A nanobody against a KEOPS complex Pcc1-like subunit

The surface covered by this nanobody was a mixed patch of helix, strand and loop, with exposed hydrophobic side chains among charged ones. It belonged to the KEOPS complex Pcc1-like subunit from unclassified Halobacteriales. Nothing was tested at the bench: all structures and effects on binding were computed.

Target sequence: MMILHKTRGDQHATERTFRVRTAIRVPRNDGSELLADATRRVETTEGVDSAEVVELHGVDPGLSATTVRLEIRVDAKLEVAVLERRLADAPGVETVGNVERE

Starting nanobody: QVQLQESGGGSVQAGGSLTLSCAASGYSKNIVASGWFRQAPGKENEGVAAIKYDTGKTTYADSVKGRFTISRDNAKDTVYLRMNSLKPEDTAIYYCASWGLSANIKHLNKYWGQGTQVTVSS

Numbering runs sequentially along each chain, not by an antibody scheme. Initially, the binder's CDR1 and CDR2 loops met the target from Val59 to Leu63, CDR3 covered target Glu33 to Leu35, Leu56 and Thr66, and the framework reached target Arg28. Each variant was made from, and compared with, the best design so far, called the working design.

The binder with L108M+K110Y was predicted to be a far weaker hit than the working design. Its Leu108, in CDR3, had nestled against target Leu34, Leu35 and Val59, with backbone hydrogen bonds to Glu33 and Leu34. Binder Lys110 had sat near the similarly charged target Arg28. The variant could not be placed reliably, so any relief of repulsion was apparently outweighed.

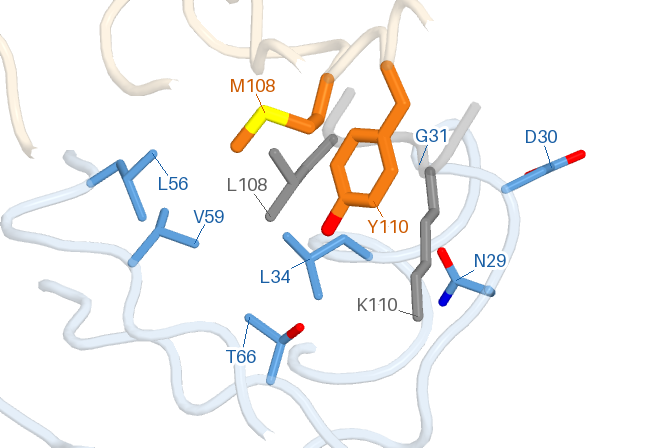
L108M+K110Y near target Leu34, Val59 and Thr66, with old side chains gray, new ones orange and target residues blue. Here and below, any dashes link polar atoms that lie close in one sampled model; the text follows the consensus of the predictions, so the two can differ.

K106L+H107S was computed to be unfavorable. In CDR3, Lys106 had grazed target Glu33 and Leu35, and His107 had rested on Glu33. No dependable complex emerged, and these modest contacts did not explain why.

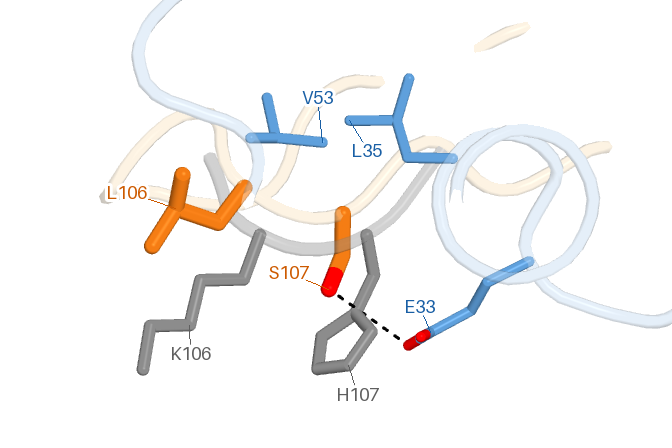
K106L+H107S near target Glu33, Leu35 and Val53.

With A50P+K52Y, the binder was expected to bind far less avidly. Both CDR2 residues had touched target Pro61, and Lys52 had also made a salt bridge to target Asp60 and a hydrogen bond to the Val59 backbone. The binding mode became uncertain. Proline may have distorted the binder's strand, or tyrosine may have been too bulky.

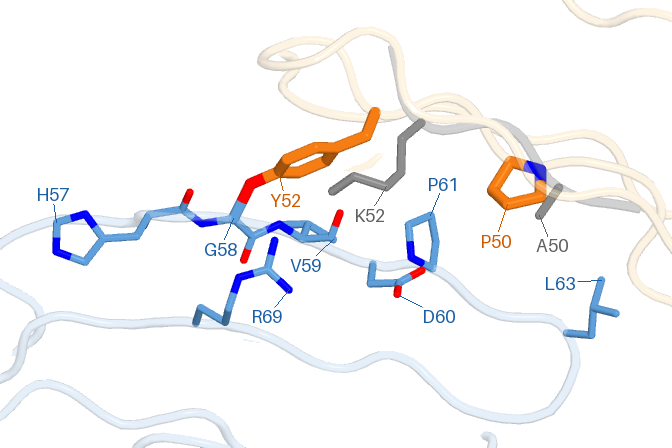
A50P+K52Y near target Val59, Asp60 and Pro61.

I51F+L108F gave a much weaker predicted hit, with no trustworthy placement. Binder Ile51, in CDR2, had only brushed target Pro61, whereas Leu108 had been closely engaged. A rigid ring might have fitted poorly among target Leu34, Leu35 and Val59, although either mutation could have contributed.

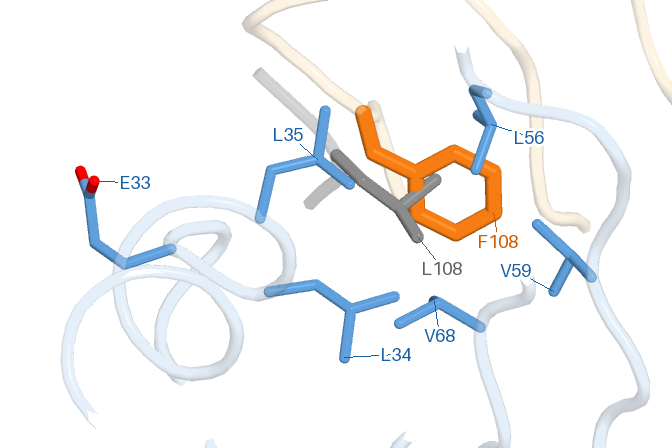
L108F near target Leu34, Leu35 and Val59.

L101P+L108M was strongly unfavorable in the model, which settled on no clear complex. Binder Leu101, in CDR3, had leaned on target Leu56. Proline restricts the backbone and methionine lacks leucine's branching, so both loop shape and hydrophobic fit may have suffered.

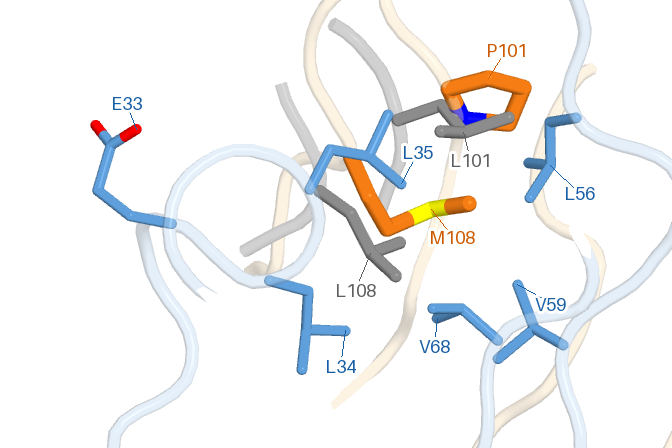
L101P+L108M near target Leu34, Leu35 and Leu56.

The binder carrying L108F+N109K was predicted to bind much less avidly. Its Asn109 had skimmed target Glu33, so lysine might have offered an attractive charge. No such pairing could be established, because the docking became unreliable, again with phenylalanine at binder position 108.

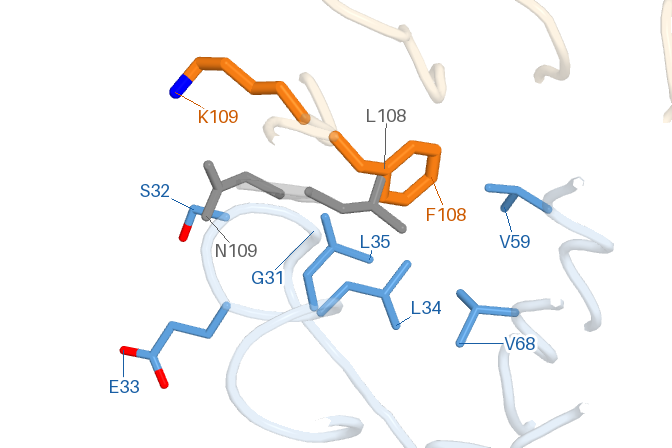
L108F+N109K near target Glu33, Leu34 and Leu35.

V32A+I51V+T59V made a far weaker computed hit, without a well-defined orientation. Binder Val32, in CDR1, had touched target Val59, while in CDR2 Ile51 had skirted target Pro61 and Thr59 had met target Leu63. Trimming two hydrophobic side chains and removing a hydroxyl may have loosened these loops.

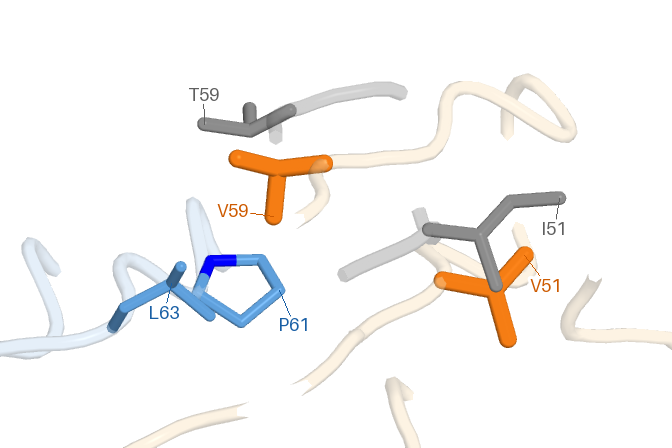
I51V+T59V near target Pro61 and Leu63.

L101I+L108N was predicted to be highly unfavorable, and its position on the target was unresolved. Isoleucine kept binder position 101 hydrophobic, but asparagine put an amide where leucine had met target Leu34, Leu35 and Val59. Burying a polar group there would plausibly be costly.

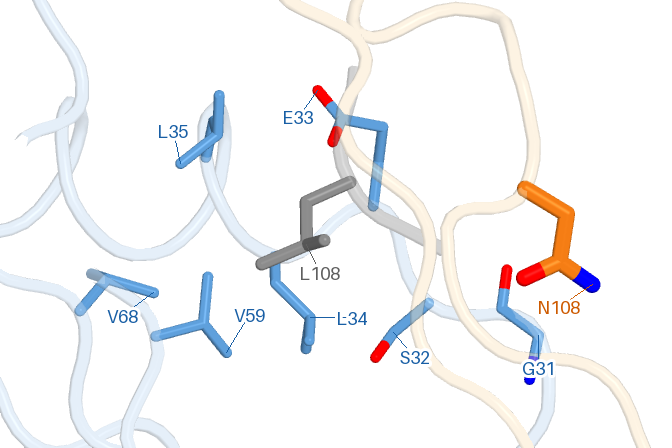
L108N, laid onto the earlier design's pose, near target Leu34, Leu35 and Val59.

With I51D+T59I+L108V, binding was expected to be far less avid, and no credible complex formed. Valine shortened the binder's reach toward target Leu34 and Leu35, isoleucine replaced the threonine beside target Leu63, and aspartate charged a position that usually faces a nanobody's core. The costs could not be separated.

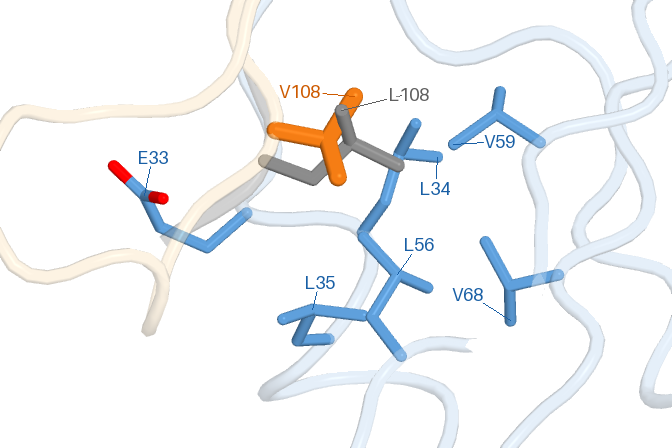
L108V near target Leu34, Leu35 and Val59.

The binder with K52N+H107S+N109Y was a far stronger predicted hit and became the working design. Its Asn52 preserved the hydrogen bond to the target Val59 backbone and the contact with Pro61. It exchanged the Asp60 salt bridge for a hydrogen bond and removed a positive charge near target Arg69, perhaps easing repulsion. Binder Ser107 still rested on target Glu33, and Tyr109 now lay against that residue, which asparagine had only grazed. No single mutation could claim the gain.

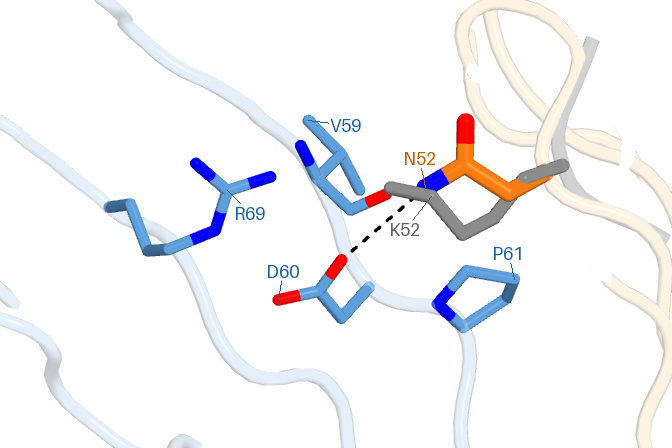
K52N near target Val59, Asp60, Pro61 and Arg69.

L101E+L108F was computed to be very unfavorable, leaving the binding mode in doubt. Glutamate put a charge where binder Leu101 had met target Leu56, probably a poor match for a hydrophobic partner. Phenylalanine again displaced binder Leu108, so the glutamate's own effect remained unknown.

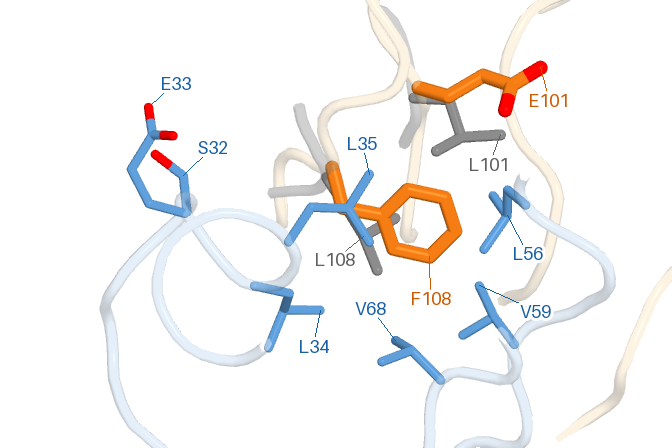
L101E+L108F near target Leu34, Leu35 and Leu56.

The I51L+S107D+Y109F binder was expected to bind less avidly. Its Leu51 remained marginal to target Pro61 and Phe109 kept the contact with target Glu33, but Asp107 set a negative charge beside that glutamate. Hydrogen bonds from binder Asn45 to target Arg28 and from the binder Leu108 backbone to Glu33 disappeared. Repulsion may have shifted the interface.

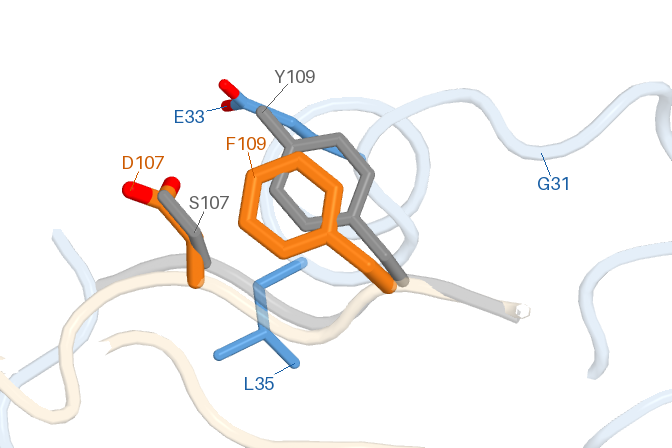
S107D+Y109F near target Glu33 and Leu35.

I105G+K106L produced a stronger predicted hit and was carried forward. In CDR3, Gly105 lightly touched target Leu56 as well as Leu35, and Leu106 extended lysine's faint contacts to target Val54 and Glu55. Binder Lys110 also no longer sat close to target Arg28. Glycine may have let the loop settle along the target strand. Both K106L and H107S were now in the working design, so their earlier poor showing evidently depended on context.

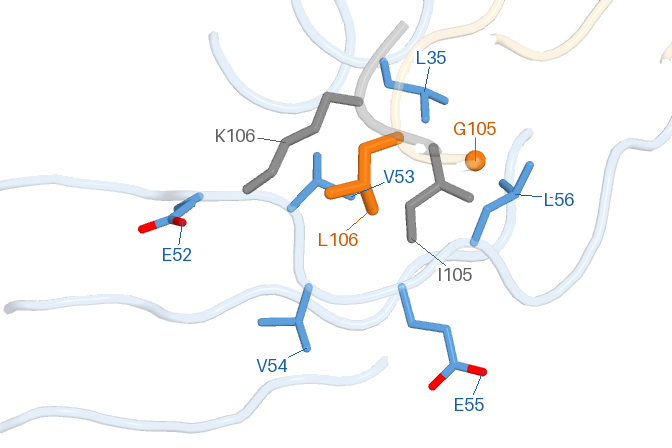
I105G+K106L near target Leu35, Val53, Val54, Glu55 and Leu56.

A33G+K57S was strongly unfavorable by prediction. In CDR1, Gly33 retained only a trace of alanine's contact with target Pro61, while CDR2 position 57 made no lasting contact with either side chain. Binder Phe37 picked up contact with target Arg28 nonetheless. The missing methyl group was a plausible cause, though an indirect effect of K57S was not excluded.

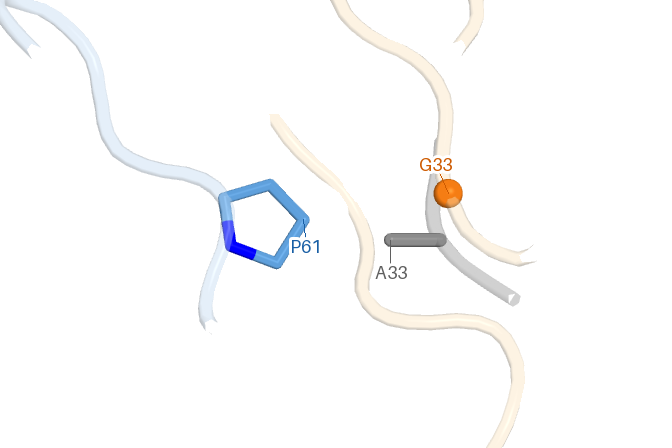
A33G beside target Pro61.

With A33W+S107M+K110Y, the binder was predicted to bind far less avidly and could not be docked convincingly. Its Ala33 had fitted against target Pro61, Ser107 against target Glu33, and Lys110 had just reached target Leu34. All three side chains grew, and tryptophan in particular may have lacked room.

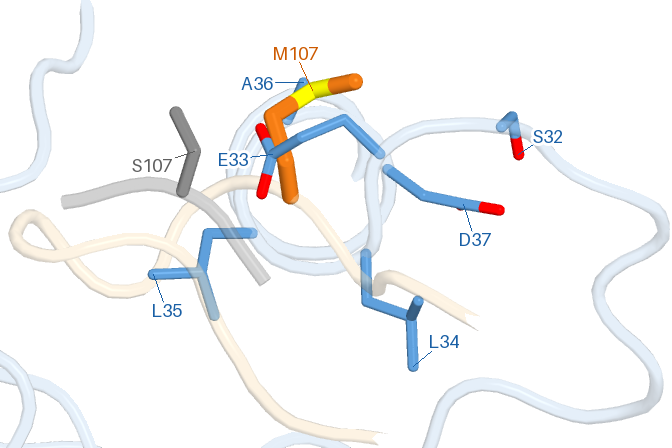
S107M, laid onto the earlier design's pose, near target Glu33, Leu34 and Leu35.

N52Y+S107T was a much weaker computed hit, with no secure placement. Threonine added only a methyl group beside target Glu33, whereas tyrosine replaced the binder amide that had hydrogen-bonded to target Val59 and Asp60. This echoed the earlier tyrosine at position 52, although neither was tested alone.

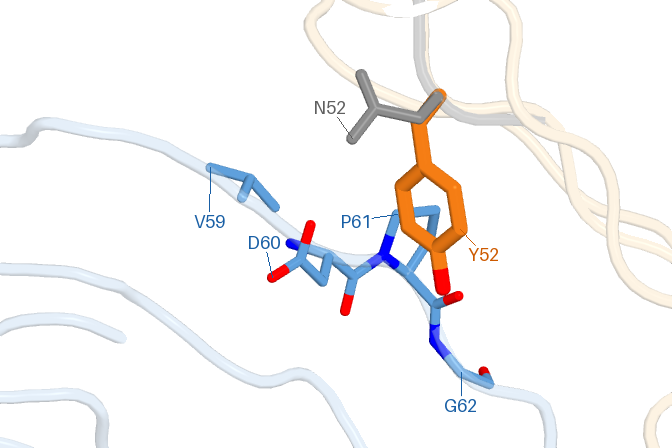
N52Y, laid onto the earlier design's pose, near target Val59, Asp60 and Pro61.

L101V+K110M was predicted to be favorable and joined the working design. Binder Val101 maintained the contact with target Leu56. Met110 lightly touched target Arg28 and Thr66 as well as Leu34, and framework Phe37 and Trp112 came to rest against Arg28. Removing the lysine's charge may have let that arginine approach, with flexible methionine perhaps fitting more easily than the tyrosine tried earlier.

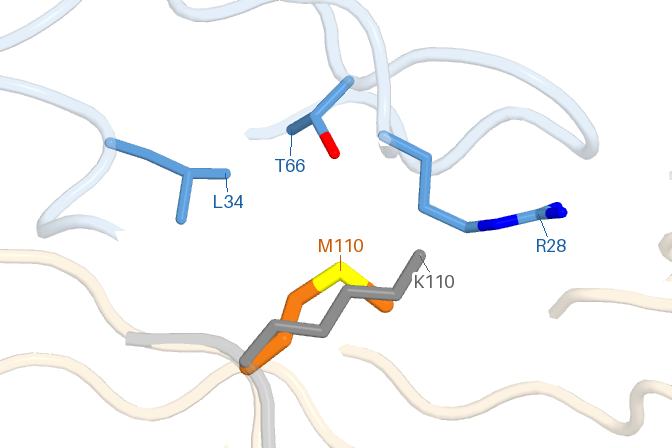
K110M near target Arg28, Leu34 and Thr66.

The S107Y+L108P+Y109R binder was expected to bind much less avidly, and its complex was poorly determined. The three original residues had all engaged target Glu33. Proline has no backbone NH and restricts the chain, so it may have disrupted the hydrogen bonding of binder position 108 to target Glu33 and Leu34.

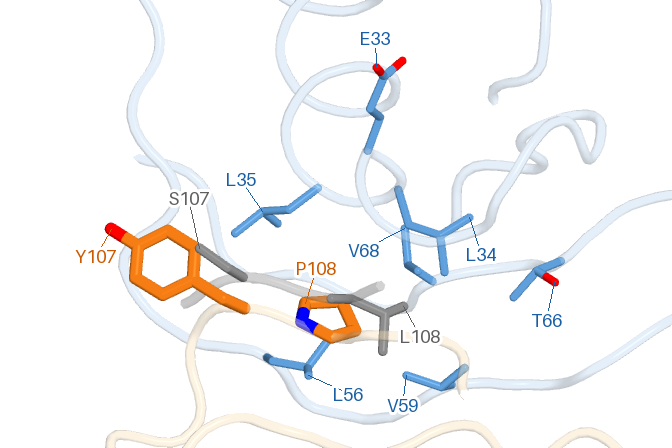
S107Y+L108P near target Glu33, Leu34 and Leu35.

The best design overall combined K52N+H107S+N109Y, I105G+K106L and L101V+K110M. It was predicted to bind far better than the start, with a confidently modelled interface.

Final nanobody: QVQLQESGGGSVQAGGSLTLSCAASGYSKNIVASGWFRQAPGKENEGVAAINYDTGKTTYADSVKGRFTISRDNAKDTVYLRMNSLKPEDTAIYYCASWGVSANGLSLYMYWGQGTQVTVSS

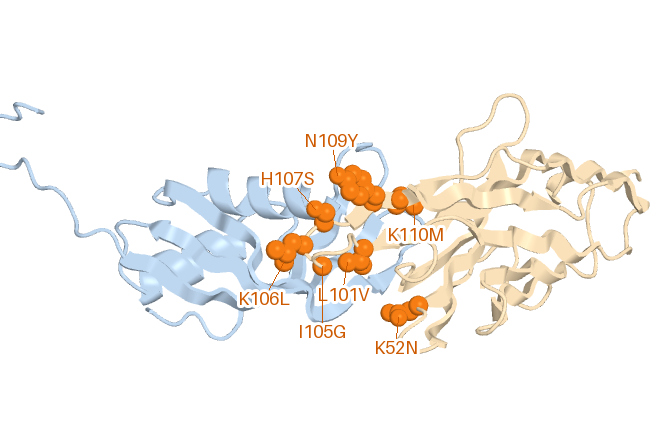
The whole final complex, with the target pale blue, the binder pale orange and side chains differing from the start as orange spheres.

The predictions favored a binder that held two main areas of the target. At target Leu34, Leu35 and Val59, they favored binder Leu108, with its backbone bonded to Glu33 and Leu34. Every variant replacing it fared far worse, though always alongside other mutations. Around target Pro61, they favored small Ala33 and Ala50 and a compact, polar Asn52 bonding to target Val59 and Asp60. Binder Trp99, never varied, lay against target Val59, Pro61 and Thr66 and hydrogen-bonded to the threonine, while binder Val32 and Thr59 met target Val59 and Leu63, respectively.

At the edges, the favored design offered hydrophobic Val101 to target Leu56 and Leu106 to target Val53, with flexible Gly105 in the loop. It placed small, neutral Ser107 and aromatic Tyr109 against target Glu33, and surrounded target Arg28 with uncharged Phe37, Asn45, Met110 and Trp112. The predictions argued against negative charge beside target Glu33, positive charge near target Arg28, bulky rings at binder positions 33 and 52, and proline at the contact positions tried, with the caution that each lesson came from mutations made in groups.